# Substitutions in a minibinder against Synechocystis GMP synthase

The target is the type-1 glutamine amidotransferase domain of GMP synthase from Synechocystis sp.

Target sequence: IIVILDFGSQYSELIARRIRETEVYSEVLSYRTTAQQLREIKPKGIILSGGPNSVYDQGAPECDPEIFQLGVPVLGVCYGMQLMVKQLGGRVERAKRGEYGKASLHIDDPTDLLTNVENDSTMWMSHGDSCVDLPTGFEILAHTDNTPCAAIADHQKALFGVQFHPEVVHSVGGIALIRNFVYHICHCEPT

Starting binder sequence: NAEFYAMMQALADSFDDLSDEENDQMFDDIMDFLYEDYQEPMDEVLELLAEDPDDEDLNQELKDLRHEFHEHYGQLFVKYDDLLEAR

Predicted complex (target, then binder):
């Protein structure tokens, strides 16, 4: 099972649809779900959804930081990526140029999450903030002309982040990326 | 309010795979619902904040409007996904 932590219900719903298309079960849970509750569920992977907040907004939703120490693969999407970066000691800032709409993804590391995702494929961006300092252990997997950290990973901890929205149909390589996370990284089996 | 306009422009350019009728319906929803209901009120609040930047009620109103806009922005992608699935 893949657990989706909900930071924005519309985006969580689209992620759940894409996971269903991979023939894997998923469950959307509150962002308040604790690491202890996740130990009881024993998910194969965790996805942090996008959402309408900036990570520096007062009252912005946060997740239990112990989630990143469970040994369960994590994929942070847009807000979820930025939250993971911030909570692990990285830095997020307002980008000089926000990125909105279709962008070409320039793949720097075509392994793991980005296996079989076509270089220069179109991805949908919708962000005004950008990750500018990555936590220790993270590497850049892909960039766009305006977003240096468009996809990132800590391969040892199996923590992944994407600034674009693989769950929307405008992201041409999005389903391939989601399949890589679900099957390659999380080792889910089709049901 | 350049961010809001950029997001609306990207939306207007993004629904290429619809029929002309479906595209017109999505565009009408964008223009009538999101633009008039959110961008215009946000611009008005921003003008008032330029005169009193620390006003707590105006800052909360702006935050609420932006939050509602981003929720409805996401909902349009769910609606678009529904239209493609129905084909």
């Amino acid at each position: 099972i893949i657990v989706i932590l909900d930071f924005g219900s519309q985006y969580s719903e689209l992620i759940a649809r894409r996971i269903r298309e991979t023939e894997v079960y998923s469950e959307v849970l509150s962002y308040r779900t604790t690491a202890q509750q996740l130990r009881e569920i024993k998910p194969k992977g965790i996805i942090l959804s996008g959402g309408p907040n900036s990570v520096y907004d007062q009252g912005a939703p946060e997740c239990d930081p112990e989630i990143f120490q469970l040994g369960v693969p994590v994929l942070g999407v847009c807000y979820g990526m930025q939250l993971m970066v911030k909570q692990l000691g990285g830095r997020v800032e307002r980008a000089k140029r926000g990125e909105y709409g279709k962008a070409s993804l320039h793949i720097d590391d075509p392994t793991d999450l980005l296996t079989n995702v076509e270089n220069d494929s179109t991805m949908w961006m919708s962000h005004g903030d950008s990750c500018v300092d990555l936590p220790t252990g993270f590497e850049i997997l892909a960039h766009t002309d305006n977003t240096p950290c468009a996809a990132i990973a800590d391969h040892q901890k199996a923590l992944f982040g994407v600034q674009f929205h693989p769950e929307v149909v405008h992201s041409v390589g999005g389903i391939a990326l989601i399949r890589n996370f679900v099957y390659h990284i999380c080792h889910c089996e089709p049901t | 309010n350049a961010e809001f306009y950029a997001m609306m422009q990207a939306l207007a350019d993004s629904f290429d795979d619809l029929s002309d009728e479906e595209n017109d319906q999505m565009f009408d929803d964008i223009m009538d619902f999101l633009y008039e209901d959110y961008q215009e009120p946000m611009d008005e609040v921003l003008e008032l904040l330029a005169e009193d930047p620390d006003d707590e009620d105006l800052n909360q109103e702006l935050k609420d409007l932006r939050h509602e806009f981003h929720e409805h922005y996401g909902q349009l992608f769910v609606k678009y996904d529904d239209l493609l699935e129905a084909r």

All structures and outcomes described here are computational predictions, not experimental measurements.

1. Relative to the starting design, D24E is predicted to be slightly better, and it is carried forward. Neither aspartate nor the longer glutamate makes a lasting target contact from this helix 2 position. Binder Glu85 gains a salt bridge with target Arg17, but no direct contact explains the improvement.

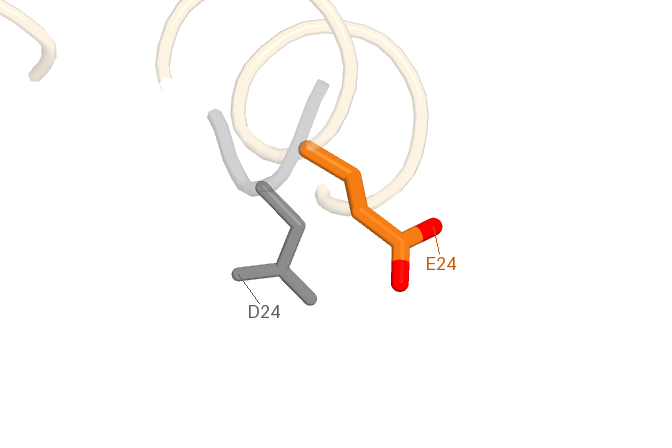
D24E, with the old side chain in gray and the new in orange; target residues, otherwise blue, are too distant to appear. Only one of the repeated predictions is pictured each time, with dashes for its possible hydrogen bonds; a bond that most other predictions lack is treated as absent in the text.

2. D43Q is expected to leave affinity about the same, and it is not kept. This helix 2 residue does not engage the target in either form. Binder Lys63 gains contacts with target Asp57 and Gln58, perhaps offsetting binder Glu85, which loses its salt bridge and lies near the like-charged target Glu21.

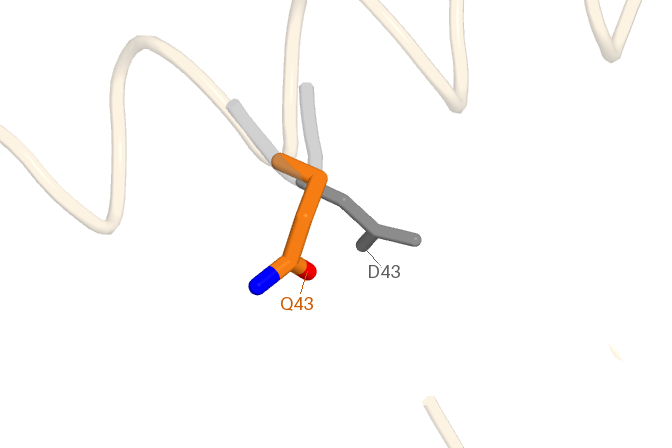
D43Q, with no target residue near enough to be shown.

3. Together, G74M and L84M amount to a large predicted setback. In helix 3, binder Gly74 previously grazes target Gln10 and Tyr11, while Leu84 rests against target Val169. The variant cannot be placed reliably on the target, so contacts cannot show which methionine is responsible.

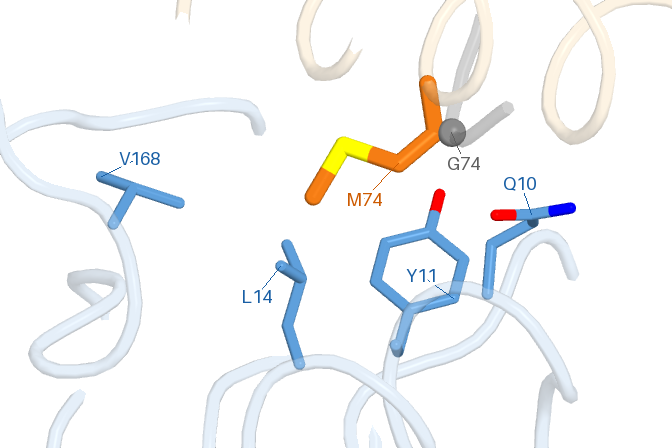
G74M beside target Gln10, Tyr11, Leu14 and Val168.

4. If D81L is made, predicted binding goes down slightly. Binder Asp81, in helix 3, lies against target Leu14 and forms salt bridges with Arg17 and Arg18. Leucine keeps the Leu14 contact and reaches target Val169, but the added hydrophobic contact apparently falls just short of replacing the charge pairing.

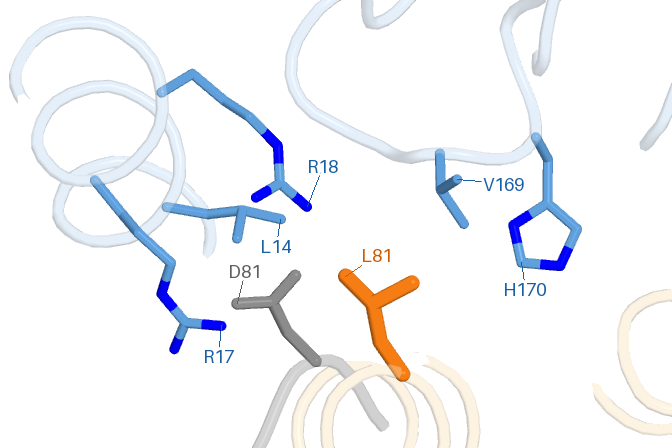
D81L among target Leu14, Arg17, Arg18, Val169 and His170.

5. Were the binder to take on E71Q, F77Y and E85D, the predicted result would be a large loss of binding. Beforehand, in helix 3, Glu71 touches target Pro52, Phe77 nestles among target Trp124, Val168 and His170, and Glu85 pairs with target Arg17. No dependable bound structure emerges afterwards. An added hydroxyl may fit poorly at position 77, but the trial does not separate the substitutions.

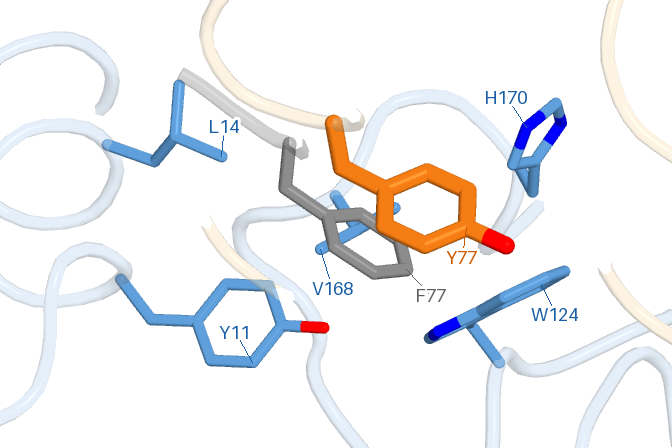
F77Y with target Tyr11, Leu14, Trp124, Val168 and His170.

6. Against the best design so far, G74F is computed to be roughly equivalent, and it is not retained. Where glycine only brushes the target, the phenyl ring contacts target Gln10, Tyr11, Leu14, His165, Glu167 and Val168. Binder Ala10, Val78 and Tyr80 lose contacts, which may cancel the gain. There appears to be room for a large side chain here, but little reward.

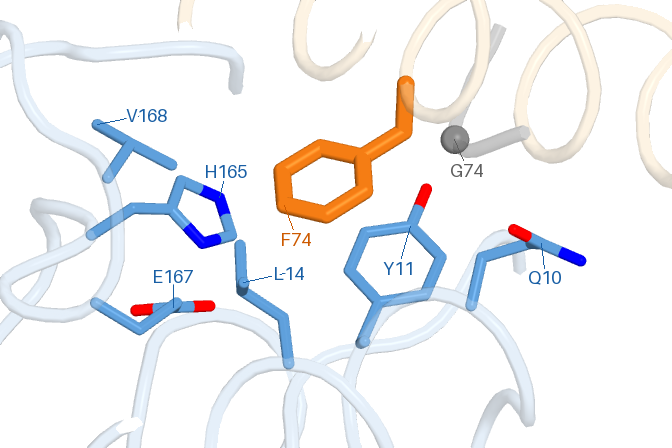
G74F among target Gln10, Tyr11, Leu14, His165, Glu167 and Val168.

7. D82Q is expected to lower affinity for the target. Binder Asp82, in helix 3, forms a salt bridge with target Arg17, whereas the neutral glutamine merely lies against it. Contacts also change elsewhere, including a new salt bridge from binder Asp17 to target Lys102, but the missing charge at 82 is a plausible cause.

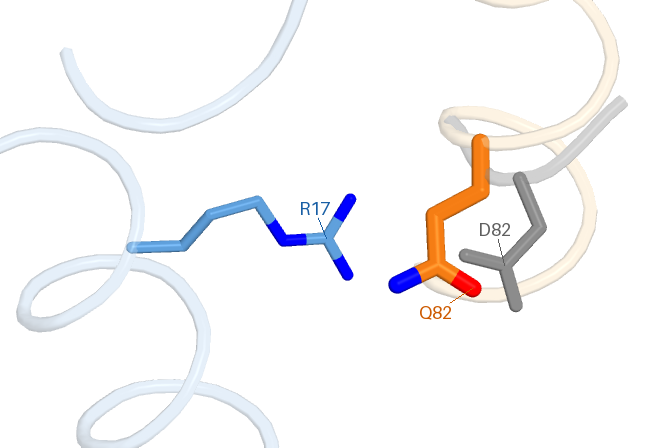
D82Q beside target Arg17, with the old binder superimposed on the new pose.

8. For Y73Q, the prediction is a setback. Binder Tyr73, in helix 3, only skims target Tyr11, Trp124 and Ser126, while glutamine forms hydrogen bonds to Tyr11 and Ser126. These gains do not explain the decline, which may instead reflect losses elsewhere, among them the salt bridge between binder Glu85 and target Arg17.

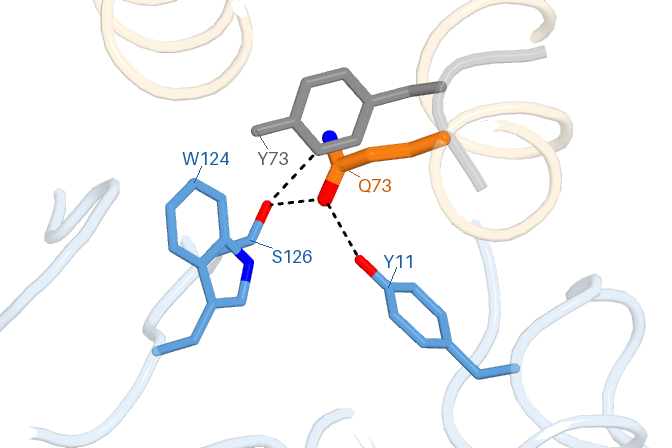
Y73Q with target Tyr11, Trp124 and Ser126.

9. If V78N and L84E are introduced, predicted binding falls sharply, and no reliable complex is obtained. Binder Val78 ordinarily sits against target Gln10 and Leu14, and Leu84 against target Val169. Making both helix 3 residues polar may spoil this largely hydrophobic packing, although their separate effects are unknown.

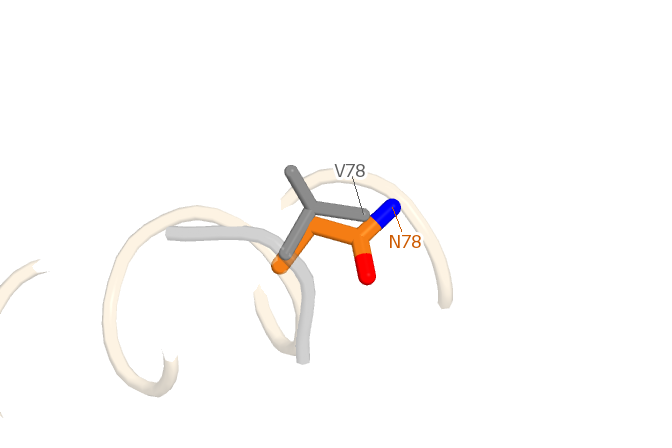
V78N, with the old binder superimposed on the new pose and no target residue within drawing range.

10. Were the binder to take on V78D alone, predicted binding would hardly change, and the substitution is not kept. Aspartate exchanges the packing against target Gln10 and Leu14 for a salt bridge with Arg17. The binder also shifts: its Glu24 and Phe27 meet the target, while its Glu3 and Met7 leave target Tyr100. Position 78 thus seems able to accept a charge, with some rearrangement.

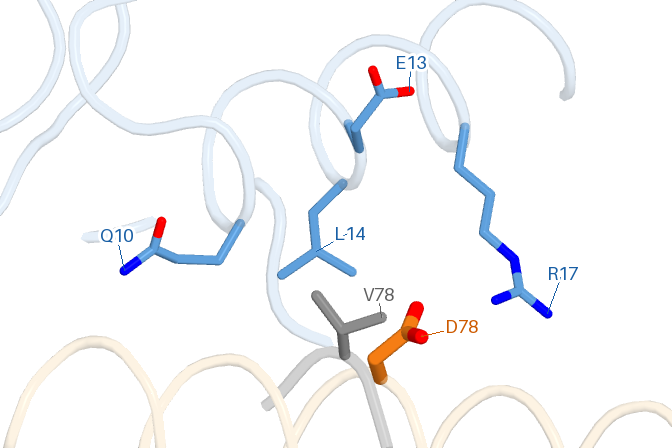
V78D with target Gln10, Glu13, Leu14 and Arg17.

11. Compared with the best design so far, E71L with E85D is predicted to be worse. Binder Leu71 keeps the contact with target Pro52 and adds Gly8, while Asp85 loses the salt bridge to target Arg17. The shorter acid may lack the necessary reach, but trial 2 loses the same bridge without penalty, so the leucine may also contribute.

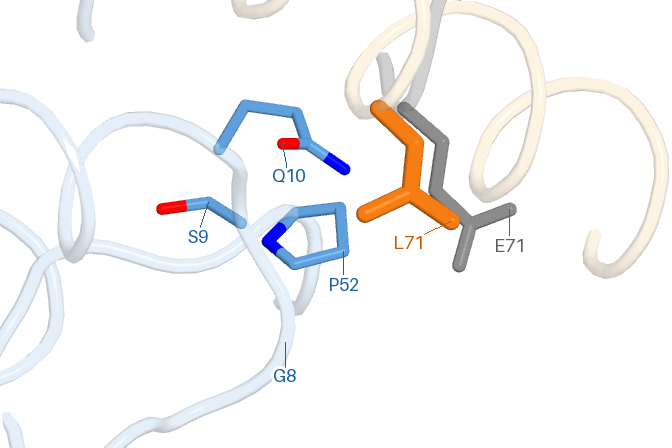
E71L near target Gly8, Ser9, Gln10 and Pro52.

12. H70F and L84M together are expected to lower affinity. In helix 3, phenylalanine preserves the contact of binder His70 with target Pro52, reaches target Tyr100 and makes a backbone hydrogen bond to target Tyr11. Binder Met84, however, loses hold of target Val169, and the neighbouring Glu85 loses its salt bridge. Loosening at this end of the helix may outweigh the gains, although neither substitution is tested alone.

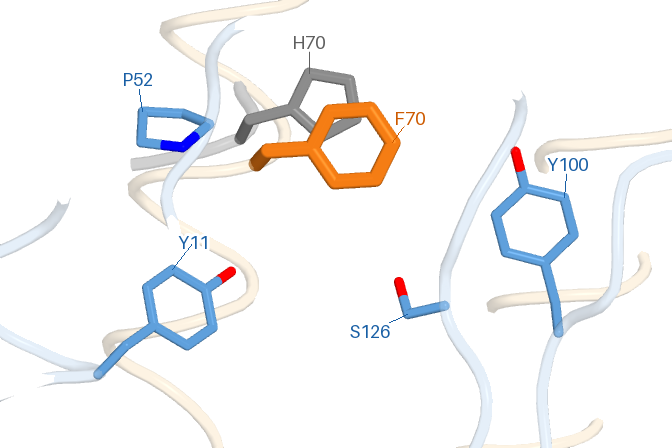
H70F with target Tyr11, Pro52, Tyr100 and Ser126.

13. The combination of E3M, Y73F and D82Q is a large predicted setback, with no trustworthy placement on the target. It removes the helix 1 carboxylate that hydrogen-bonds to target Tyr100, the hydroxyl of binder Tyr73, and a charge paired with target Arg17. D82Q is unfavorable alone in trial 7, and the deeper fall here suggests a further cost from one or both of its companions.

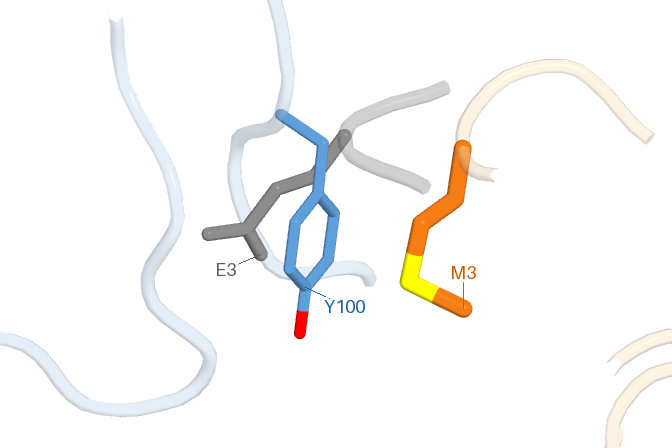
E3M beside target Tyr100, with the old binder superimposed on the new pose.

14. If H70L, F77H and D81W are made together, predicted binding drops steeply. The original residues span the contact face of helix 3: His70 meets target Pro52, Phe77 meets target Trp124, Val168 and His170, and Asp81 pairs with target Arg17 and Arg18. A more polar ring at 77 and a bulky, uncharged one at 81 could both be disruptive, but the modelled complex is too uncertain to tell.

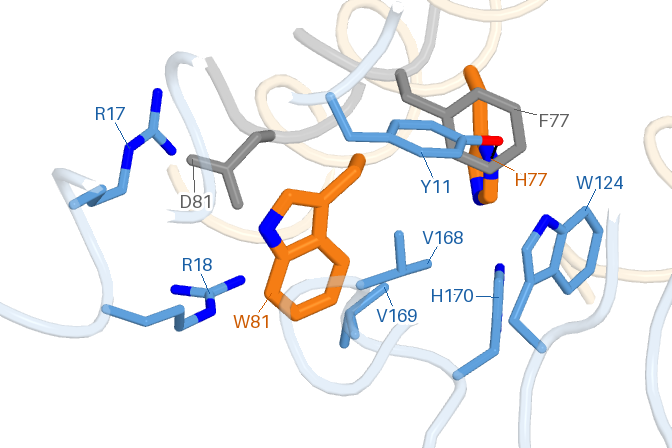
F77H and D81W with target Tyr11, Arg17, Arg18, Trp124, Val168, Val169 and His170.

15. Were the binder to take on D43Q and Y73E, the predicted result would be a large improvement in binding, and both are carried forward. Binder Gln43, previously out of contact, only grazes target Lys96, whereas Glu73 replaces the glancing contacts of tyrosine with hydrogen bonds to target Tyr11, Trp124 and Ser126. The binder shifts, bringing its Phe27 and Met31 onto target Trp124 and taking its Glu3 and Met7 off target Tyr100. Since D43Q alone is neutral in trial 2, Y73E probably supplies most of the gain. A carboxylate can accept strong hydrogen bonds from hydroxyl and indole groups, which may explain its advantage over the similarly sized glutamine, which makes no such bond to Trp124.

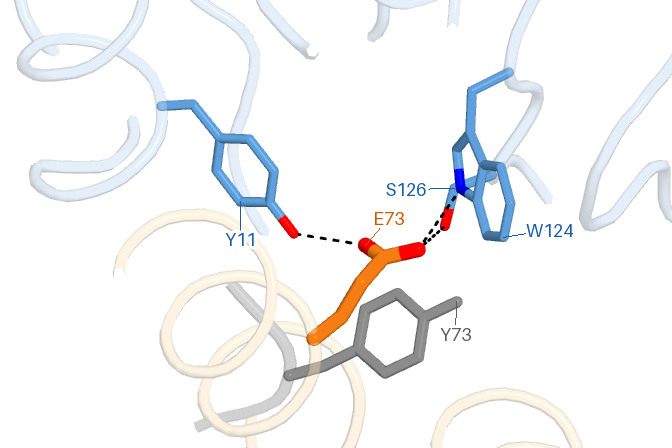
Y73E with target Tyr11, Trp124 and Ser126.

16. Against the best design so far, Q39V, L46V and F69H are together predicted to be better, and all are kept. In helix 2, Val39 settles against target Tyr100, which glutamine hardly reaches, and Val46 preserves the contact of leucine with target Arg94. In helix 3, His69 lies against Tyr100 as phenylalanine does. Binder Met42 also joins that ring, and binder His70 gains a hydrogen bond to target Ser9 and contact with Tyr11. Closer packing around Tyr100 may explain the gain, but no single substitution can be credited.

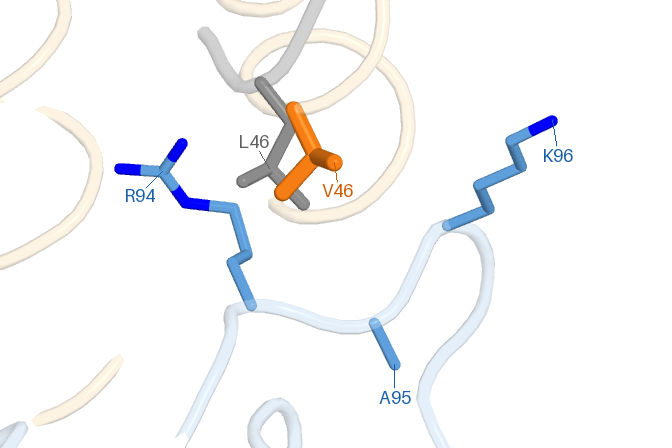
L46V beside target Arg94, Ala95 and Lys96.

The best design overall is that of trial 16, which carries D24E, Q39V, D43Q, L46V, F69H and Y73E. It is predicted to bind far better than the starting design, and its interface is modelled with confidence.

Final binder sequence: NAEFYAMMQALADSFDDLSDEENEQMFDDIMDFLYEDYVEPMQEVVELLAEDPDDEDLNQELKDLRHEHHEHEGQLFVKYDDLLEAR

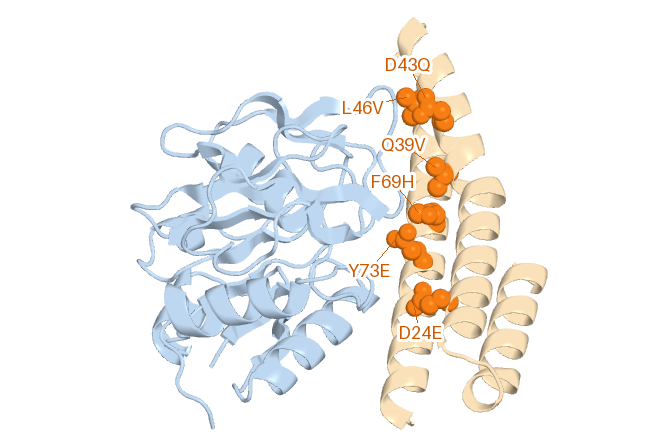
The final complex, with the target in pale blue, the binder in pale orange and side chains that differ from the start as orange spheres.

The predictions favor an interface carried by binder helices 2 and 3. The clearest preference is for glutamate at 73, accepting hydrogen bonds from target Tyr11, Trp124 and Ser126. Acidic residues are also favored at 81 and 82, where both pair with target Arg17 and Asp81 also with Arg18. Binder Glu85 extends this charged patch to target Arg20.

Other preferences rest on the final model and on combined substitutions, and are less certain. Hydrophobic or aromatic side chains at binder positions 27, 31, 77, 80 and 84 cover target Trp124 and the loop from Val168 to His170. Binder Tyr35, Val39, Met42 and His69 surround target Tyr100, while binder His70 supplies both packing against target Pro52 and a hydrogen bond to Ser9.

Position 74 tolerates phenylalanine and position 78 tolerates aspartate, but neither improves the prediction, and added contacts alone are a poor guide. The predictions argue against glutamine at 73, against removing the charge at 81 or 82, and against the tested combinations that replace binder His70, Phe77 or Leu84 or shorten Glu85.